The surface this antibody Fv covers on its target, an HTH arsR-type domain-containing protein from Veillonellaceae, is made of the N-terminal tail and neighbouring helices, where nonpolar side chains lie among charged ones.

Target sequence: MEVSYERLASIFKALSDETRLHIIDMLSCNELCACDILASFNLSQSTLSYHMKILIDAGVVNSQRNGLWTRYSINEETFDELVKILPDLYKTKDECICAQIKYCRLEDKPE

Starting Fv: VH: QVQLVQSGAEVKKPGASVKVSCKAFGYTFTGHDMHWVRQAPGQGLEWVGWINPKDGKTNYAQKFQGRVTMTRDTSISTAYMELSRLRSDDTAVYYCARAGLLTSFFRIWGQGTMVTVSS VL: DIQMTQSPSSVSASVGDRVTIACRASESSSSSLNWYQQRPGKAPQLLIYALDSLASGVPSRFSGSGSGTDFTLTINSLQPEDFATYYCQQSYNGRLTFGGGTKLEIK

Predicted complex (target, then binder):
């Protein structure tokens, strides 16, 4: 599967934080505003903004401004793509990148 | 609401150029490659190329290499496709389509822009 | 570099029929195949991505399968709204190719 590794790495970086994983878990239940998240985590507004920017920039979370409020929701399409790609990253398959690059494996080309 | 809105129809003479715009709404514009696909009347879909809006890198189908230029303006979430030295066989509907985040499938398409090249 | 050959170019079928549409790649690749539906005068719509994953809102009567160079879209129990043109699409080395299309007509 032809994959954007840059974007894939961005997703993993966004997910590799305990607070951000907790935020994702909360958002899996309902779309939330900033005040709902702040009340749950005892975070400063600046710390929350830091975490949400990372999640939004990686495409993990969507944000929508509605008047004075910003609401956050899970980007389910991102997770659907991720789940589809993960097996292809580590499982042996006939057409891996090493089989097509001579300096990894030279004699045994998959059929 | 995730949406792509394209500029209006164009009528051009052979030898001219056309620039079609595609404005993105409802998602992080720099997070997905933008593709251009055309369809001549009564014909199938033909891939023209893509642009990565984050860094401006492009990849064009060989048929269009040297005649197509794809650009973007991230401040207004808009991608552009310019096709030069137009011929009558460039008459087609030109679509923009947003790729998936990680792989190239097109969930979101613009409404299409008809470009007619006639003398 | 990869060419996609779609067959048949058109098919006539009745509501309730089962239809299969084939797509063949000129070379085997690591890329997965996608399918689109296009109704007259409309933009294409994603039907199946990554070989066999249904796009959101697509009915379960659609299915995709295949491997290597040979891929199939199957439509079980055709409905009136399924009469449209279908395209396969694959990416390889950062370049994309569509199949020539299959027009599915009522009759």
């Amino acid at each position: 599967m032809e994959v954007s590794y840059e974007r894939l790495a961005s997703i993993f970086k966004a997910l590799s934080d305990e607070t951000r994983l907790h935020i994702i878990d909360m958002l899996s239940c309902n779309e939330l505003c900033a005040c709902d998240i702040l009340a749950s985590f005892n975070l400063s507004q600046s710390t929350l903004s830091y975490h949400m920017k990372i999640l939004i920039d990686a495409g993990v979370v969507n944000s929508q401004r509605n008047g004075l409020w910003t609401r956050y929701s899970i980007n389910e399409e991102t997770f659907d793509e991720l789940v589809k790609i993960l097996p292809d990253l580590y499982k042996t398959k006939d057409e891996c990148i090493c089989a097509q690059i001579k300096y990894c494996r030279l004699e045994d080309k998959p059929e | 609401q995730v949406q792509l809105v394209q500029s209006g129809a164009e009528v051009k003479k052979p030898g001219a150029s056309v620039k079609v715009s595609c404005k993105a709404f409802g998602y992080t514009f720099t997070g997905h490659d933008m593709h251009w696909v055309r369809q001549a009347p009564g014909q199938g879909l033909e891939w023209v190329g893509w642009i990565n809006p984050k860094d401006g890198k492009t990849n064009y189908a060989q048929k269009f290499q040297g005649r197509v230029t794809m650009t973007r303006d991230t401040s207004i979430s808009t991608a552009y496709m310019e096709l030069s030295r137009l011929r009558s066989d460039d008459t087609a509907v030109y679509y923009c389509a947003r790729a998936g985040l990680l792989t190239s499938f097109f969930r979101i398409w613009g409404q299409g822009t008809m470009v007619t090249v006639s003398s | 570099d990869i060419q996609m050959t779609q067959s048949p170019s058109s098919v006539s079928a009745s509501v309730g029929d089962r239809v299969t549409i084939a797509c063949r790649a000129s070379e085997s690749s690591s890329s997965s195949l996608n399918w689109y539906q296009q109704r007259p005068g409309k933009a294409p719509q994603l039907l199946i991505y990554a070989l066999d994953s249904l796009a959101s809102g697509v009915p379960s009567r659609f299915s995709g399968s295949g491997s290597g160079t040979d891929f199939t879209l199957t439509i079980n129990s055709l409905q009136p709204e399924d009469f449209a043109t279908y395209y396969c699409q694959q990416s390889y080395n950062g370049r994309l190719t569509f199949g020539g299309g299959t027009k599915l007509e009522i009759k």

Every structure and effect described here comes from computational prediction, and none is measured. Binder residues carry HC or LC for the heavy or light chain, and unlabelled residues are the target's. Numbering runs sequentially along each chain, without an antibody scheme. Each round modifies the parent sequence, the best design up to that point.

For LC p.Ser53Asp, the model expects binding to fall. The CDR-L2 serine hydrogen bonds to Lys84. An aspartate might seem a natural partner for lysine, but the variant has no reliable placement on the target, so the loss is unexplained.

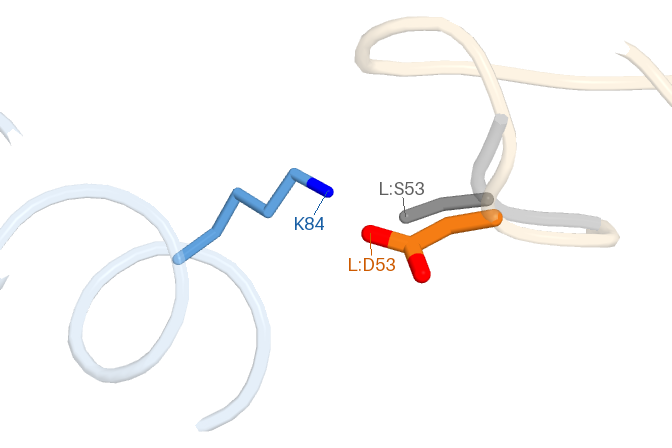
LC p.Ser53Asp beside Lys84, with the old side chain gray, the new one orange and target residues blue. Dashes in these pictures mark polar contacts in a single prediction; the discussion ignores those that don't recur across predictions.

Introduced into this binder, HC p.Thr30Tyr + HC p.His32Asp + HC p.Gly100Asn + LC p.Ser28His is a predicted setback. In the parent sequence, HC Thr30 and HC His32 graze Arg7, HC Gly100 brushes Glu81, and LC Ser28 hydrogen bonds to Glu95. The variant's contacts are uncertain, and no single change can be blamed.

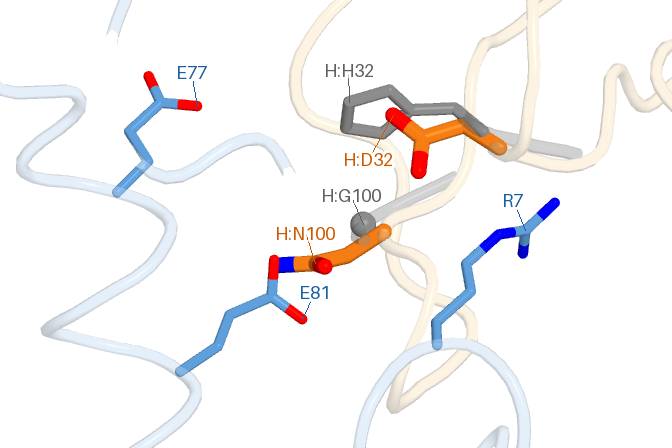
HC p.Gly100Asn + HC p.His32Asp, overlaid on the parent pose, with Arg7, Glu77 and Glu81.

Relative to the parent sequence, HC p.His32Ala + HC p.Asn52Arg + LC p.Ser53Pro + LC p.Ser91Asn makes the modelled interaction weaker. No dependable complex emerges. Possibly the cost comes from putting a positive charge near Arg7, or from replacing the serines that hydrogen bond to Lys84 and Glu2.

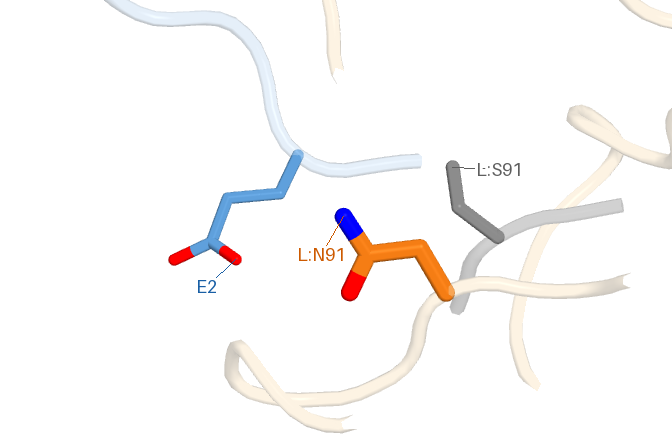
LC p.Ser91Asn beside Glu2.

With HC p.Asp33Gly + HC p.Leu101Val + LC p.Ser28Tyr + LC p.Ser53Thr, predicted binding weakens. The new geometry is unclear, but glycine cannot keep the salt bridge from HC Asp33 to Arg7. Valine may also be too short to lie against Arg7, Ile11 and Thr78 as HC Leu101 does.

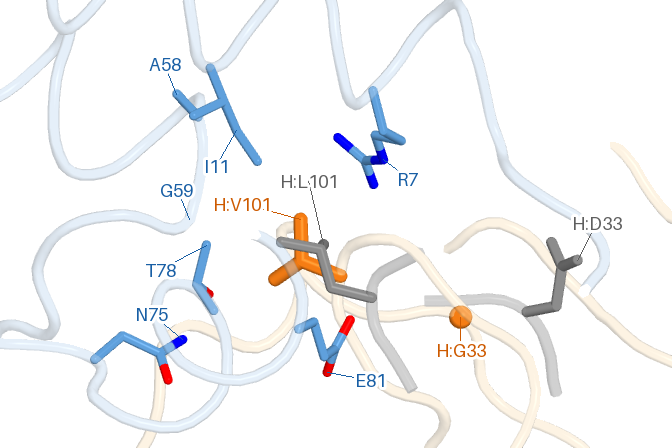
HC p.Leu101Val + HC p.Asp33Gly near Arg7, Ile11 and Thr78.

For HC p.Leu101Val + HC p.Leu102Asp + LC p.Ser28Pro + LC p.Ser29Thr, binding is expected to drop. HC Leu102, in CDR-H3, nestles among Leu8, Ile11 and Ile85. Burying a carboxylate there would probably be costly, though this round neither isolates that change nor gives a trustworthy pose. The starting Fv remains the parent sequence.

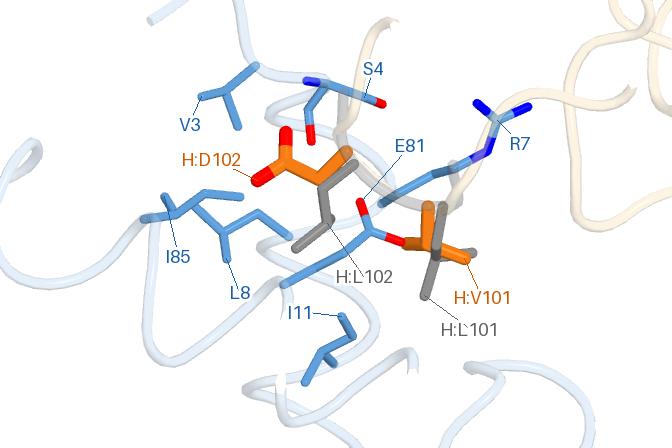
HC p.Leu102Asp + HC p.Leu101Val, overlaid on the parent pose, with Leu8, Ile11 and Ile85.

Introduced together, HC p.Gly31Asn + HC p.Arg107Phe is a predicted improvement. HC Asn31, in CDR-H1, keeps its backbone hydrogen bond to Arg7 and adds a bond to the backbone of Asp57. HC Phe107 gives up a salt bridge to Glu77 and finds no consistent partner here. Nearby, HC Leu101 reaches Gly59 and HC Thr103 gains a hydrogen bond to Glu81. Either change could be responsible, and both carry forward.

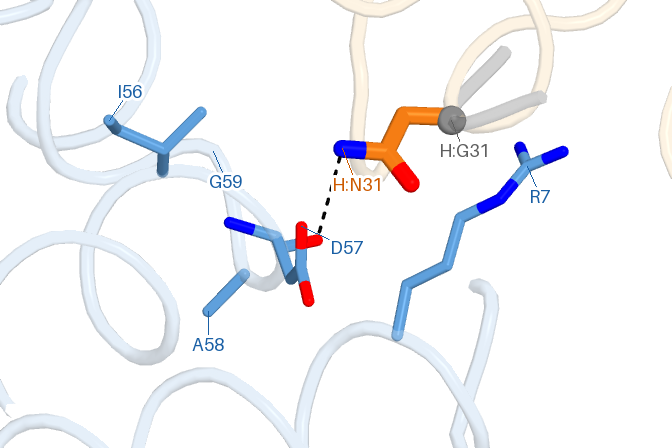
HC p.Gly31Asn near Arg7, Ile56 and Asp57.

Against the new parent sequence, HC p.Asp33Trp + HC p.Phe106His + LC p.Tyr92Lys + LC p.Gly94Tyr makes the computed interaction much weaker. The changes remove the acid paired with Arg7, a phenyl ring resting on Glu77, Asp80 and Glu81, and a glycine whose backbone bonds to Glu2. Any of these may matter, and the variant cannot be placed with confidence.

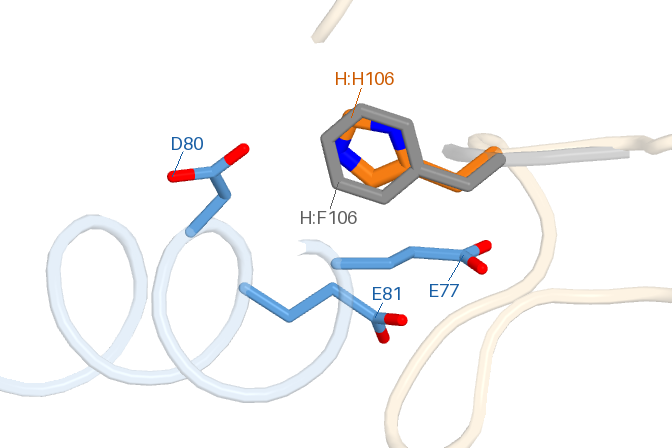
HC p.Phe106His beside Glu77, Asp80 and Glu81.

With HC p.Leu101Phe, predicted binding improves. The ring keeps the leucine's packing against Arg7, Ile11, Gly59 and Thr78 and extends it to Ala58, while the backbone bonds to Arg7 and Glu81 persist. HC Asn31 shifts its bond from the backbone of Asp57 to that of Ile56. The gain belongs to this one change, probably because the larger, flat side chain fills the site better, and it is kept.

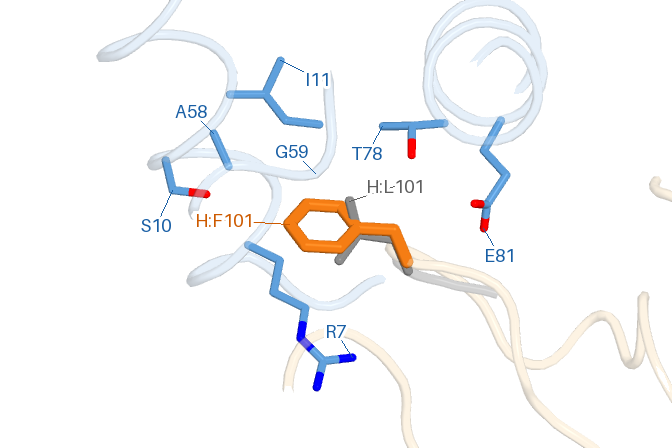
HC p.Leu101Phe among Arg7, Ile11, Ala58, Gly59 and Thr78.

For HC p.Gly100Thr + LC p.Tyr92Phe + LC p.Arg95Tyr, the model expects binding to fall sharply. HC Gly100 lies close to Arg7, Glu77 and Glu81, while in CDR-L3, LC Tyr92 rests on Glu95 and LC Arg95 skims Glu2. Threonine might crowd or reshape CDR-H3, but there is no reliable pose to confirm it.

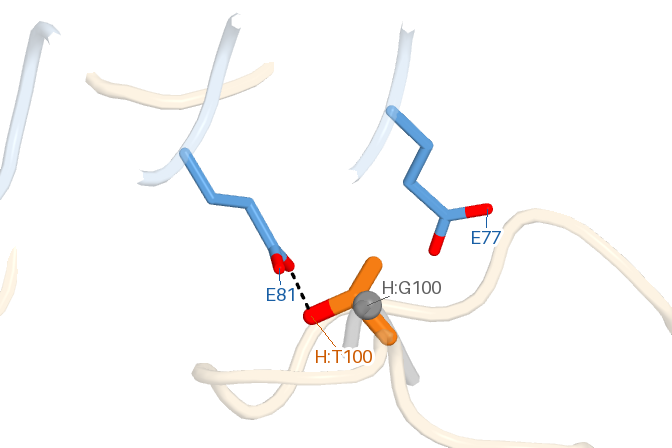
HC p.Gly100Thr beside Glu77 and Glu81.

Introduced into this binder, HC p.Asp33Asn + HC p.Ser104Asn + LC p.Asn93Arg + LC p.Arg95Pro is an improvement for modelled binding. HC Asn33 holds Arg7 by a hydrogen bond in place of the salt bridge. HC Asn104 gains a hydrogen bond to Glu2, while LC Arg93 loses the backbone bond to it and LC Pro95 makes no lasting contact. LC Ser32 also picks up the backbone of Met1. The new bonds to the tail may outweigh the losses, and all four changes carry forward.

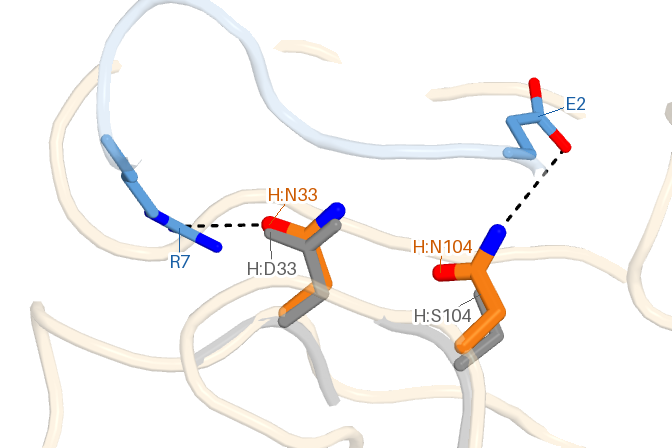
HC p.Asp33Asn + HC p.Ser104Asn with Glu2 and Arg7.

Relative to that parent sequence, HC p.Asn33Gly + HC p.Asn52Ile + LC p.Ser28Arg + LC p.Asp52Ser makes the predicted interaction far weaker. Both HC positions let go of Arg7, the salt bridge from LC Asp52 to Lys84 disappears, and HC Leu102 loses its backbone pairing with Ser4. LC Arg28 forms a salt bridge with Asp94, which apparently cannot compensate.

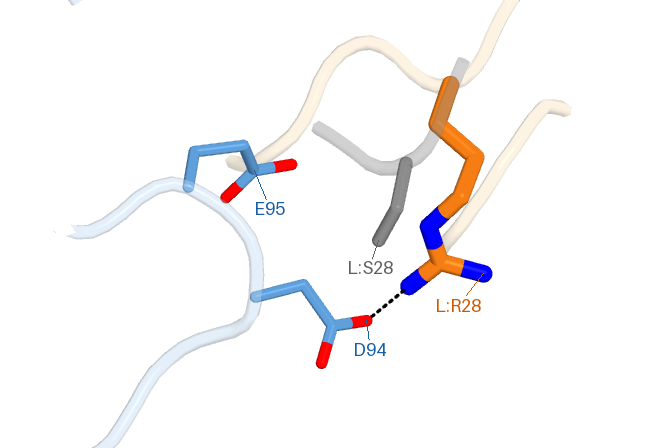
LC p.Ser28Arg beside Asp94 and Glu95.

With HC p.Phe105Ile + LC p.Ser29Val + LC p.Ser32Gly, computed binding improves. HC Ile105 and LC Gly32 only graze Met1, where their predecessors packed and hydrogen bonded respectively, and LC Val29 loses a faint contact with Glu95. HC Thr103 trades packing against Ile85 for Met1. These contacts do not explain the gain, but the three changes join the parent sequence.

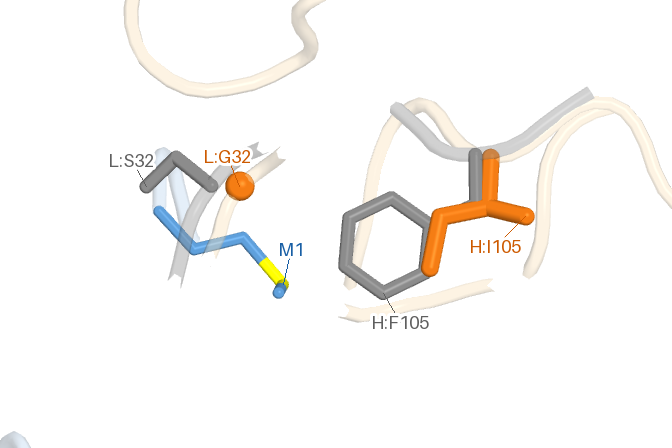
LC p.Ser32Gly + HC p.Phe105Ile around Met1.

For HC p.Leu102Asp + LC p.Gly32Leu, binding is expected to fall steeply. The complex is uncertain, but aspartate again replaces a leucine in nonpolar surroundings, here Leu8, Ile11 and Leu82. That mismatch is a likely cause, though added bulk beside Met1 may contribute.

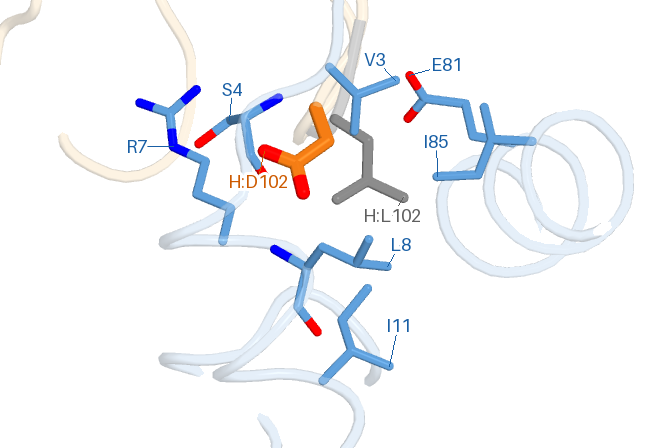
HC p.Leu102Asp, overlaid on the parent pose, with Arg7, Leu8, Ile11 and Glu81.

Introduced into the same parent sequence, HC p.Thr28Ile + HC p.Phe101Leu + HC p.Asn104Ser + HC p.Phe107Tyr is a large predicted setback. HC Leu101 no longer reaches Ala58 or Gly59, HC Ser104 loses the bond to Glu2, and HC Asn31 releases Ile56. There are gains too: HC Ile28 packs against Ile56, and HC Tyr107 adds a bond to Glu81 while keeping the packing against Glu77 and Glu81 that HC Phe107 now has. The two reversions plausibly cost more than the new contacts return.

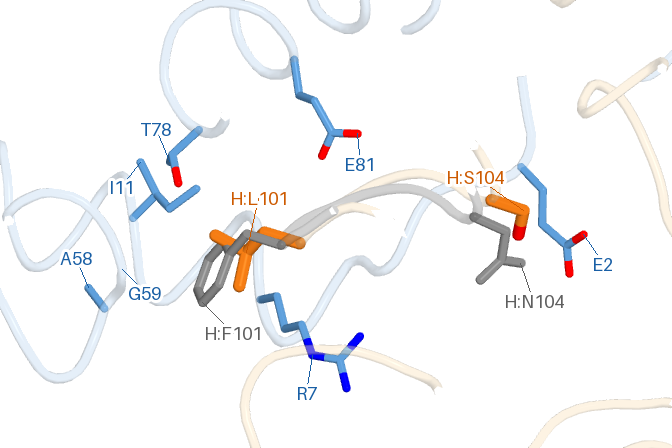
HC p.Phe101Leu + HC p.Asn104Ser with Glu2, Ile11, Ala58 and Gly59.

Relative to the parent sequence, HC p.Gly100Lys + LC p.Tyr49Leu + LC p.Gly94Glu makes the modelled interaction much weaker. The framework residue LC Tyr49 only brushes Asp80 and Lys84. Lysine may not fit where HC Gly100 sits, and LC Glu94 could repel Glu2, but without a credible pose both ideas remain conjecture.

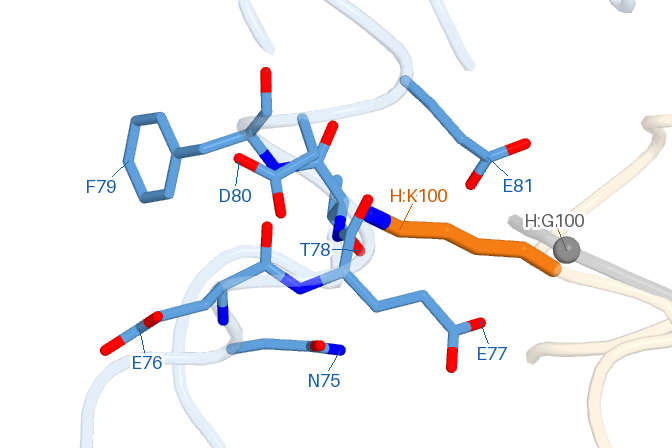
HC p.Gly100Lys, overlaid on the parent pose, with Glu77, Thr78, Asp80 and Glu81.

The best design is the one from the twelfth round. It is predicted to bind far better than the starting Fv, with moderate confidence in its interface.

Final Fv: VH: QVQLVQSGAEVKKPGASVKVSCKAFGYTFTNHNMHWVRQAPGQGLEWVGWINPKDGKTNYAQKFQGRVTMTRDTSISTAYMELSRLRSDDTAVYYCARAGFLTNIFFIWGQGTMVTVSS VL: DIQMTQSPSSVSASVGDRVTIACRASESVSSGLNWYQQRPGKAPQLLIYALDSLASGVPSRFSGSGSGTDFTLTINSLQPEDFATYYCQQSYRGPLTFGGGTKLEIK

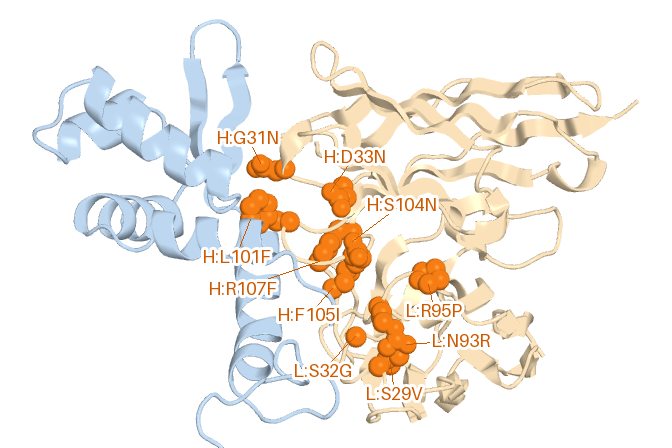
The final complex, with the target pale blue, the binder pale orange and side chains that differ from the start as orange spheres.

The predictions favor a binder centred on a nonpolar pair in CDR-H3: an aromatic ring at HC 101 spanning Ile11, Ala58, Gly59 and Thr78, and a leucine at HC 102 against Leu8, Ile11 and Leu82. The ring is the only gain traced to a single change. Around this pair, the best design uses neutral hydrogen bonding side chains, with HC Asn31 on the Ile56 backbone, HC Asn33 on Arg7, HC Thr103 on Glu81 and HC Asn104 on Glu2. HC Arg98 pairs with Glu77, LC Asp52 and LC Ser53 hold Lys84, and the CDR-L3 backbone grips Glu2.

The predictions disfavor aspartate at LC 53. On the weaker evidence of combined changes, they also argue against an acid at HC 102, smaller side chains at HC 101, glycine or tryptophan at HC 33, and replacing HC Gly100 or LC Gly94. New contacts at the rim appear to be a poor trade for the central packing or the bonds to Arg7, Glu2 and Lys84.